Substitutions in a minibinder for a bacterial HepT-like domain-containing protein

The starting design is a 93-residue helical minibinder that lays its first and third helices against a mostly helical face of a bacterial HepT-like domain-containing protein. Every structure and outcome here reflects a computed prediction of the interface rather than a laboratory measurement.

Target sequence: MTSLRLKEYCEAEFENIDTVVSELFFVVRPKKIDYSTAELAAIAAFIHNYYNGIENILKRVLLSRKMAIKDAPTWHKDLLKSSLNKEVITNDLYETLSDYLSFRHFFVHAYSFNIHWKELKPLIDNLEDTLKKFKVAIYHFIDKTH

Starting binder sequence: SDSEEEESEINEEFAEAAILQFELNEAMDRREHSDSSDERREQSALVEKLIRKLRELLRSLLEKVDDEDERIVVNAQLTLLNFQVRQYRRASR

A model of the two together, with the target as the first chain:
């Protein structure tokens, strides 16, 4: 029963993330090479929404296993570290997701026009593969643990 | 030029929309992890306020922005917000 409720939560949150990805790739097009400052701000927000959904899942998975995350300024970093240590995610996913965490920190402090395509492009390029690997890791963890 | 001033104002409004989206995400997270009914109630009120502010700003942007690519972005932001609100309300009792 608890595993079923967790799985249902993850499925709903993955629907949110899938929608973010779909809308992001509606905006980011293969032949488009110039993005205005306004477009870059919105694309950065899409990337933030993507990562926020990933953190929501990690928080719920750890909480469902009675693993507390301290409400401290470092909790975003602690969340990823705990997820790795509890084997919710692999080391490869931890390293990749750390790039999105680093971007989150940058995004929170740089809501002006300091966001450039060169910072966004690598995150966008890796986004679909990262999500695929993350889904596999989450469902494997849910199915494996009791 | 007038074009440069107009672009600067629109850029600021896009940045504000991104900040509101971030704040909305944070409020929704705090509501979910609230330990007390008072905190949960406060965060729920904030979530509703941020939804209204963000939707109003995005609708206003859609009326102001003439660039087709920027209009596509505003519509995408509205689509994501509406989906996020539906999921939030489905999860709420």
């Amino acid at each position: 029963m608890t595993s079923l409720r967790l799985k249902e939560y993850c499925e709903a949150e993955f629907e949110n993330i899938d929608t973010v990805v779909s809308e992001l790739f509606f905006v980011v097009r293969p032949k488009k090479i110039d993005y205005s400052t306004a477009e870059l701000a919105a694309i950065a927000a899409f990337i933030h929404n993507y990562y926020n959904g990933i953190e929501n899942i990690l928080k719920r998975v750890l909480l469902s296993r009675k693993m507390a995350i301290k409400d401290a300024p470092t909790w975003h970093k602690d969340l990823l570290k705990s997820s790795l240590n509890k084997e919710v995610i692999t080391n490869d996913l931890y390293e990749t997701l750390s790039d999105y965490l680093s971007f989150r920190h940058f995004f929170v402090h740089a809501y002006s026009f300091n966001i450039h395509w060169k910072e966004l492009k690598p995150l966008i390029d890796n986004l679909e593969d990262t999500l695929k690997k993350f889904k596999v890791a989450i469902y494997h963890f849910i199915d494996k643990t009791h | 030029s007038d074009s440069e001033e107009e672009e600067s104002e629109i850029n600021e409004e896009f940045a504000e929309a991104a900040i509101l989206q971030f704040e909305l995400n944070e409020a929704m997270d705090r509501r979910e992890h609230s330990d007390s009914s008072d905190e949960r109630r406060e965060q729920s009120a904030l979530v509703e306020k941020l939804i209204r502010k963000l939707r109003e700003l995005l609708r206003s942007l859609l009326e102001k922005v003439d660039d087709e690519d920027e209009r596509i972005v505003v519509n995408a932001q509205l689509t994501l917000l509406n989906f996020q609100v539906r999921q939030y309300r489905r999860a709420s009792r």

On binder helix 1, Phe22 rests against target His48, Arg104 and Val108, while Glu26, Asp29 and Glu32 pair with basic target residues. On helix 3, Val73, Ala76 and Leu80 cover a largely nonpolar patch that includes target Val20, Val27 and Phe46. Each step modifies the best design so far and is judged against it.

Step 1, p.Phe14Met + p.Glu70Asp, ranks far worse. Binder Phe14 in helix 1 originally touches target Ala38, and Glu70 in helix 3 hydrogen-bonds to target Ser36. The variant cannot be placed reliably, and either the missing ring or the shorter acid could be responsible.

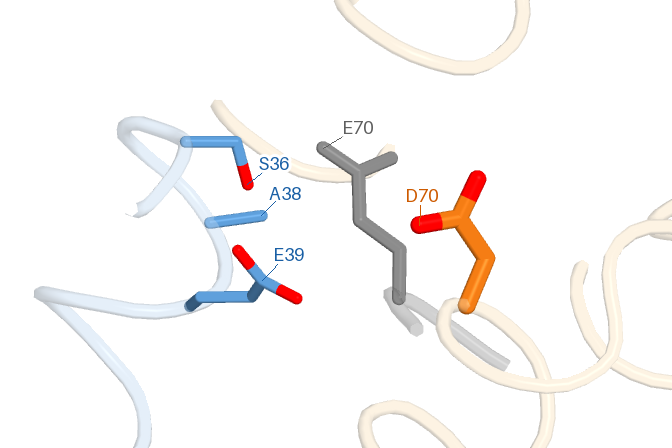
The p.Glu70Asp site, with the old side chain in gray, the new one in orange, and target Ser36, Ala38 and Glu39 in blue. In every panel, a dashed line is a polar contact in that particular model; a bond that most other predictions lack is treated as absent in the text.

The calculation disfavors step 2, p.Ala18Ile + p.Glu26Ser + p.Glu70Asp + p.Gln77Leu. The binder shifts, with its Ile18 against target Ala41 and its Leu77 keeping target Ala42 but losing Phe46. The shorter side chains at 26 and 70 give up a salt bridge to target Arg104 and a hydrogen bond to Ser36, which may outweigh the new packing.

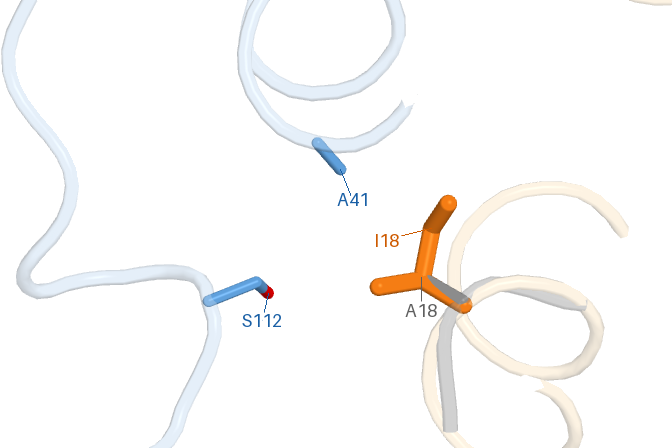
The p.Ala18Ile site near target Ala41 and Ser112, with the old binder overlaid on the new pose.

Step 3, p.Ala18Gly + p.Ile19Phe + p.Phe22Arg + p.Asn25Ala, ranks worse. The pose changes, and binder Arg22 moves to target Phe107, Ala110 and Tyr111. Positions 18 and 19 hold no lasting contact, and Ala25 cannot supply the asparagine's hydrogen bonds to target His48 and Asn49. These helix 1 effects cannot be separated.

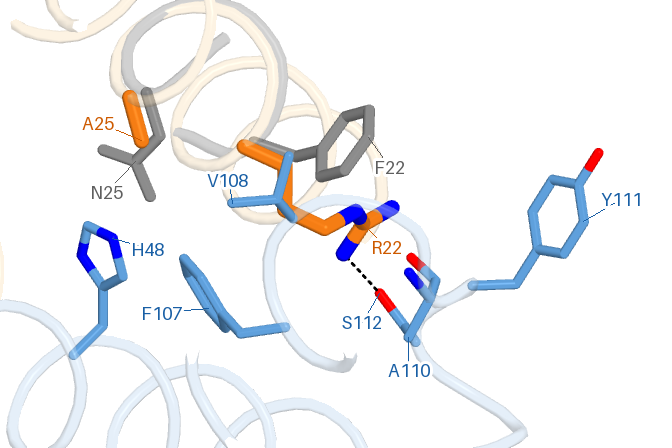
The p.Phe22Arg + p.Asn25Ala sites near target His48, Phe107, Ala110 and Tyr111, with the old binder overlaid on the new pose.

In step 4, p.Phe22Gly alone is strongly disfavored. Without the ring that meets target His48, Arg104 and Val108, no dependable binding arrangement emerges. That packing probably anchors helix 1, although glycine may also destabilize the helix itself.

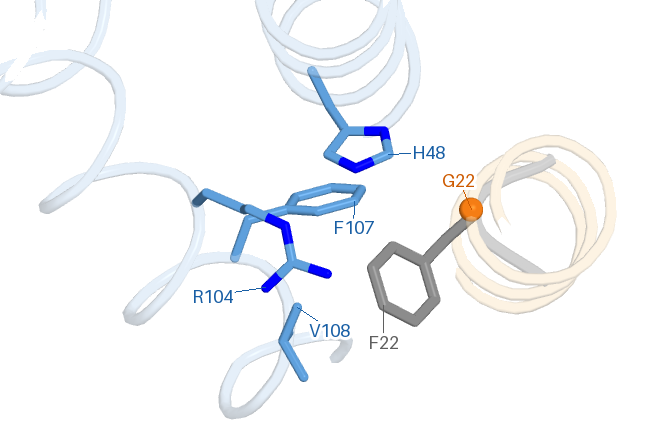
The p.Phe22Gly variant overlaid on the earlier pose, beside target His48, Arg104, Phe107 and Val108.

Step 5, p.Asn25Leu, ranks better and is carried forward. This helix 1 position trades hydrogen bonds to target His48 and Asn49 for packing against Asn49 and Asn52, while binder Gln84 gains a hydrogen bond to target Asn49. Leucine may fill the space at a lower cost of shedding water, even among polar neighbors.

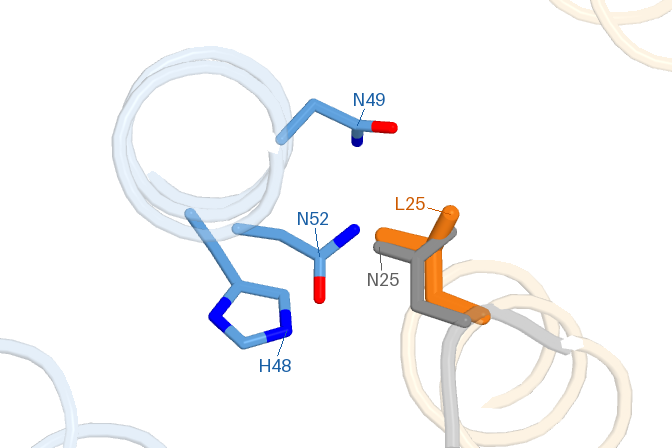
The p.Asn25Leu site with target His48, Asn49 and Asn52.

With p.Ile72Gln, step 6 leaves the ranking about level. Isoleucine on helix 3 leans on target Phe26, whereas glutamine only grazes that area, suggesting the contact contributes little. Isoleucine stays.

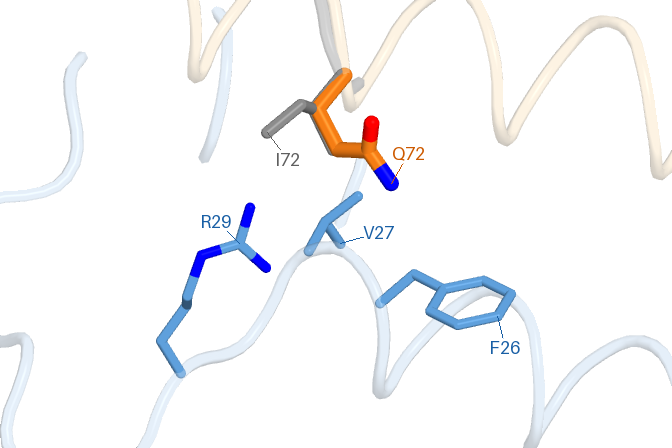
The p.Ile72Gln site with target Phe26, Val27 and Arg29.

Step 7, p.Gln21Leu + p.Val73Asp + p.Leu80Phe + p.Phe83Asp, ranks far worse. The original residues touch target Asn49, Val27, Phe46 and Thr19, respectively, and the variant has no credible placement. Burying acids or crowding position 80 could each disrupt the face of helix 3.

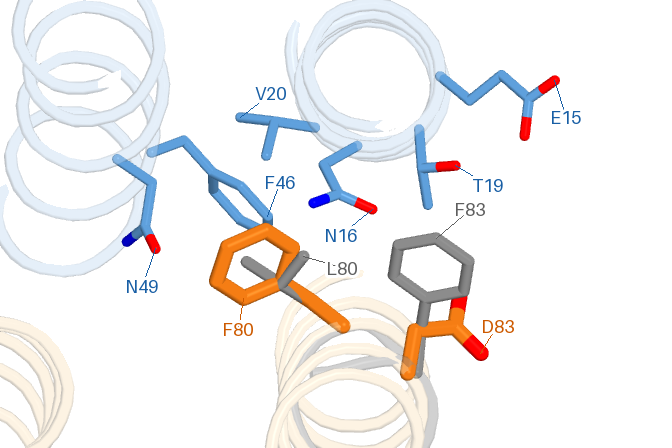
The p.Leu80Phe + p.Phe83Asp sites overlaid on the earlier pose, near target Asn16, Thr19, Val20 and Phe46.

The calculation heavily disfavors step 8, p.Phe22Glu + p.Phe83Ile. In a shifted pose, binder residue 22 leaves target His48, Phe107 and Val108 for Tyr111, and binder Ile83 meets target Thr19 and Val20. Given step 4, losing Phe22 is the likelier cause.

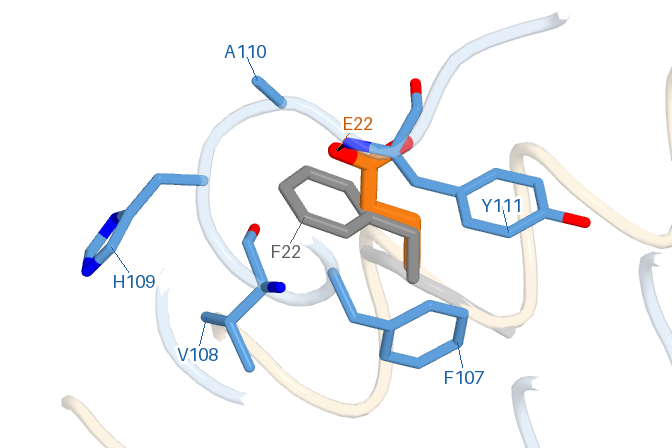
The p.Phe22Glu site near target Phe107, Val108 and Tyr111, with the old binder overlaid on the new pose.

Step 9, p.Phe83Asn, makes little difference and is not kept. The helix 3 ring lies against target Asn16 and Thr19, while asparagine scarcely reaches Thr19. Unlike binder Phe22, this aromatic residue appears dispensable.

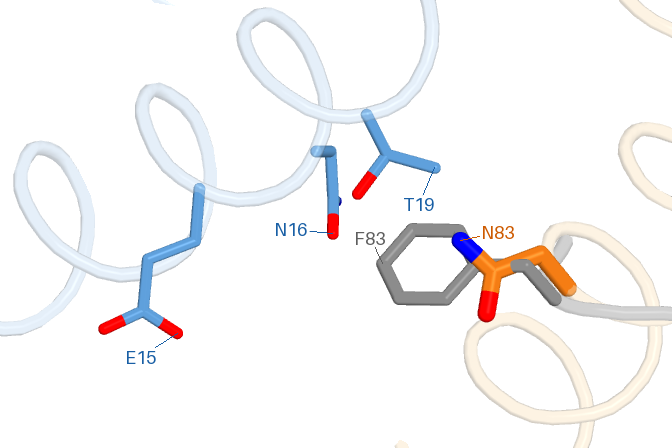
The p.Phe83Asn site with target Glu15, Asn16 and Thr19.

In step 10, p.Val73Tyr ranks far worse. Valine on helix 3 fits against target Val27 and Glu39, but with tyrosine the binder's position becomes uncertain. The site probably lacks room for a large ring.

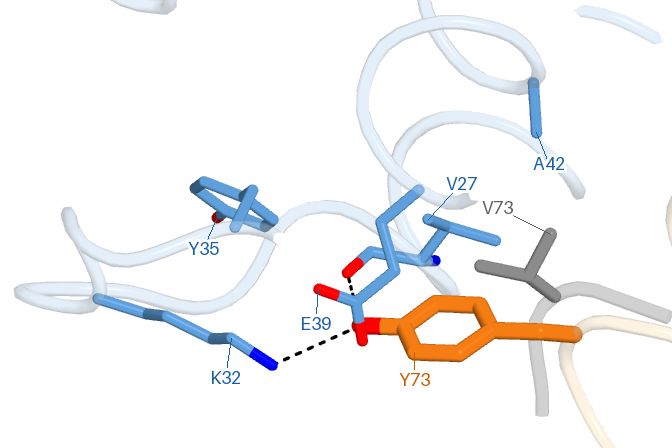
The p.Val73Tyr site with target Val27, Lys32, Tyr35, Glu39 and Ala42.

Step 11, p.Ala15Pro + p.Glu32Gln, is strongly disfavored. Binder Pro15 gains a contact with target Phe113, but neutral Gln32 loses the salt bridge to target Arg60. Proline also interrupts backbone hydrogen bonding, so strain in helix 1, the lost charge or both may be to blame.

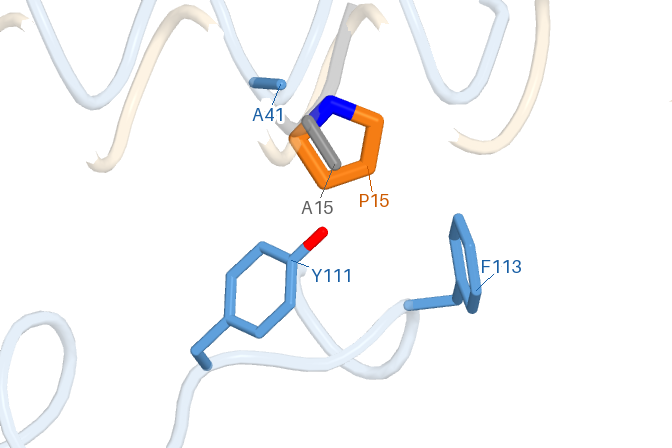
The p.Ala15Pro site with target Ala41, Tyr111 and Phe113.

The calculation favors step 12, p.Gln77Ser + p.Leu80Val, and both substitutions are kept. Binder Ser77 largely withdraws from target Ala42 and Phe46, while Val80 retains target Val20 and Phe46 and exchanges Asn49 for Glu23. Smaller side chains may seat helix 3 more comfortably, though neither can be credited alone.

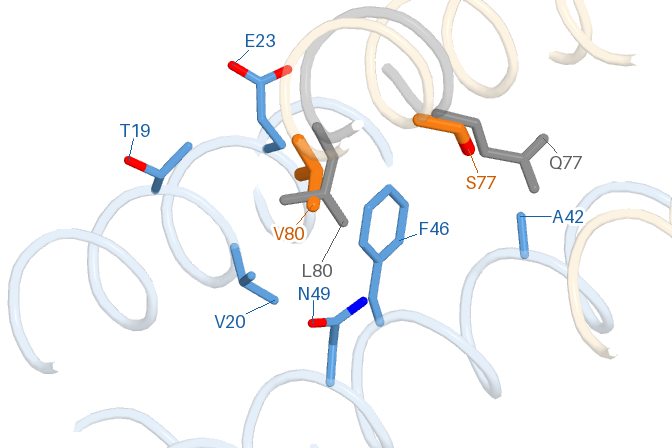
The p.Gln77Ser + p.Leu80Val sites with target Val20, Glu23, Ala42 and Phe46.

Step 13, p.Leu25His + p.Ala76Arg, ranks worse. Binder His25 adds a hydrogen bond to target His48, and Arg76 adds a salt bridge to target Glu23 and packing against Phe26 and Val27. These gains do not explain the result, which might reflect the cost of burying polar groups.

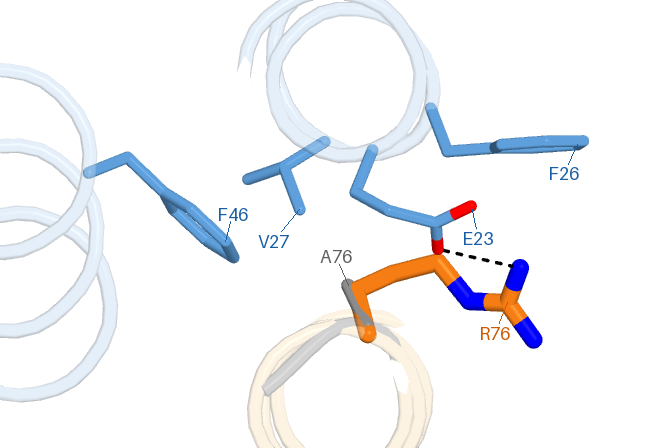
The p.Ala76Arg site with target Glu23, Phe26, Val27 and Phe46.

The ranking is essentially unchanged by p.Asn75Glu in step 14. Neither side chain at this helix 3 position consistently reaches the target, and asparagine remains.

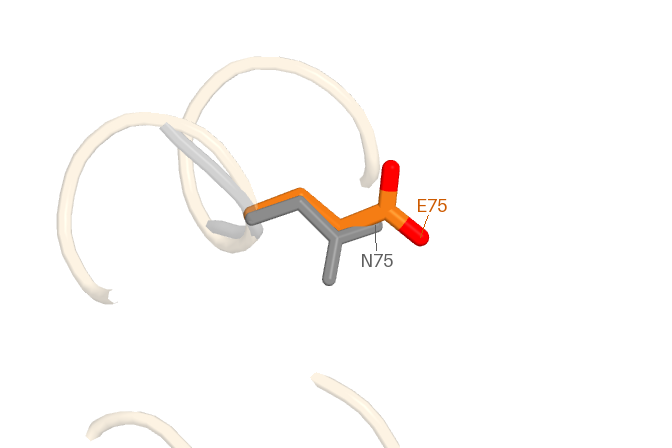
The p.Asn75Glu site, with no target residue close enough to draw.

Step 15, p.Phe14Leu + p.Phe22Met + p.Ala76Lys + p.Gln87Phe, ranks far worse. Binder Phe87 packs broadly around target Ile17 and Val20, and Lys76 pairs with target Glu23. However, the binder moves: its Leu14 loses target Ala38, and its Met22 loses target His48 and Val108. New contacts on helix 3 apparently fail to compensate for dislodging helix 1.

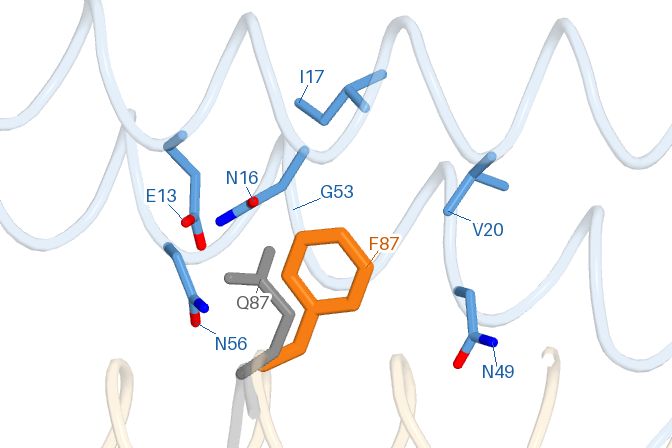
The p.Gln87Phe site near target Glu13, Asn16, Ile17 and Val20, with the old binder overlaid on the new pose.

In step 16, p.Asp69Glu is disfavored. Aspartate on helix 3 bridges to both Arg29 and Lys32 in a target loop. Glutamate keeps only the Lys32 bridge and remains near the target's acidic Glu39, suggesting that reach matters as well as charge.

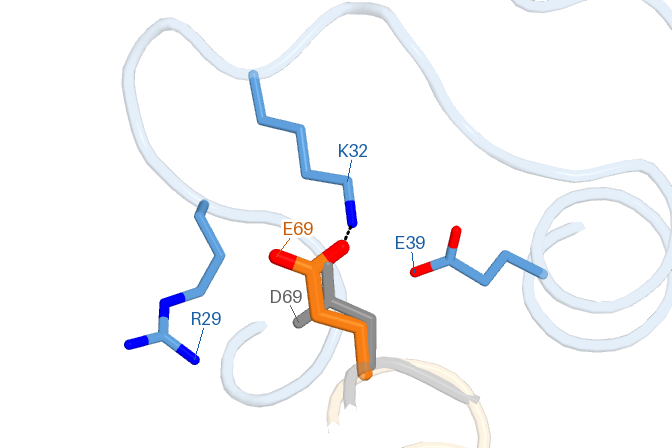
The p.Asp69Glu site with target Arg29, Lys32 and Glu39.

Step 17, p.Thr79Lys, ranks better and is retained. Both side chains lie against target Glu23 from helix 3. A positive charge may complement that acid, but no salt bridge appears, so the contacts leave the gain unexplained.

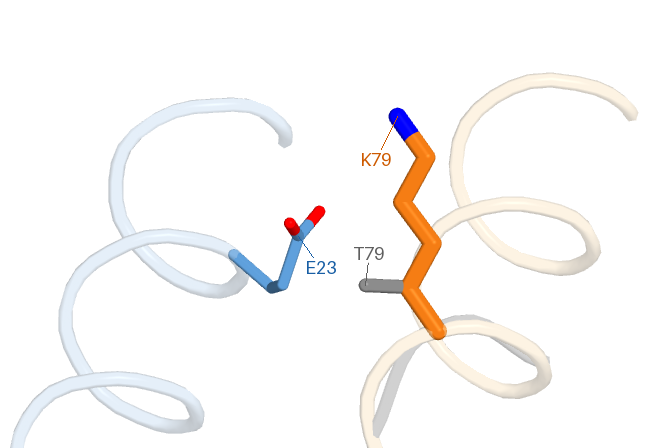
The p.Thr79Lys site with target Glu23.

Step 18, p.Asp2Pro + p.Asn11Asp + p.Gln21Asn + p.His33Leu, is favored, and all are kept. On helix 1, Leu33 leaves histidine's partner, target Lys59, for Ile69, Asp71 and Trp75, a partly nonpolar surface that plausibly suits leucine. Binder Asn21 turns a packing contact with target Asn49 into a hydrogen bond, while positions 2 and 11 still make little or no contact. The credit cannot be divided among them.

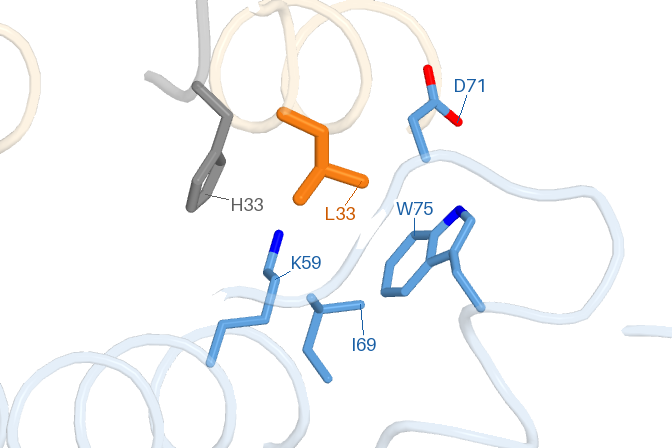
The p.His33Leu site with target Lys59, Ile69, Asp71 and Trp75.

The best design overall combines steps 5, 12, 17 and 18. It ranks far better than the start, and its interface is confidently predicted.

Final binder sequence: SPSEEEESEIDEEFAEAAILNFELLEAMDRRELSDSSDERREQSALVEKLIRKLRELLRSLLEKVDDEDERIVVNASLKVLNFQVRQYRRASR

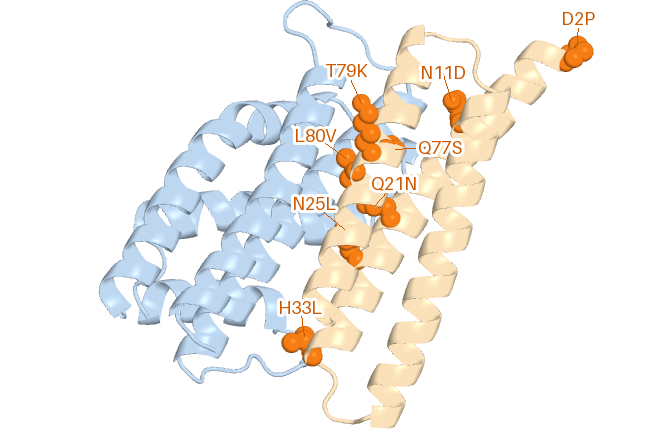
The final complex, with the target in pale blue, the binder in pale orange and side chains that differ from the start as orange spheres.

On binder helix 1, the predictions favor phenylalanine at 22 against target His48, Phe107 and Val108, and leucine at 25 beside target Asn49 and Asn52. With less certainty, because they were changed only in groups, they favor acids at 26 and 32 facing target Arg104 and Arg60, a hydrogen-bonding asparagine at 21, and leucine at 33 near target Trp75.

On binder helix 3, they favor a short acid at 69, compact valine at 73 and lysine at 79, with grouped substitutions pointing to small residues at 76, 77 and 80. Positions 72, 75 and 83 each tolerate a polar replacement. The predictions argue against removing the ring at 22, enlarging 73 or lengthening the acid at 69, and probably against proline at 15 or extra contacts that come at the price of a shifted pose.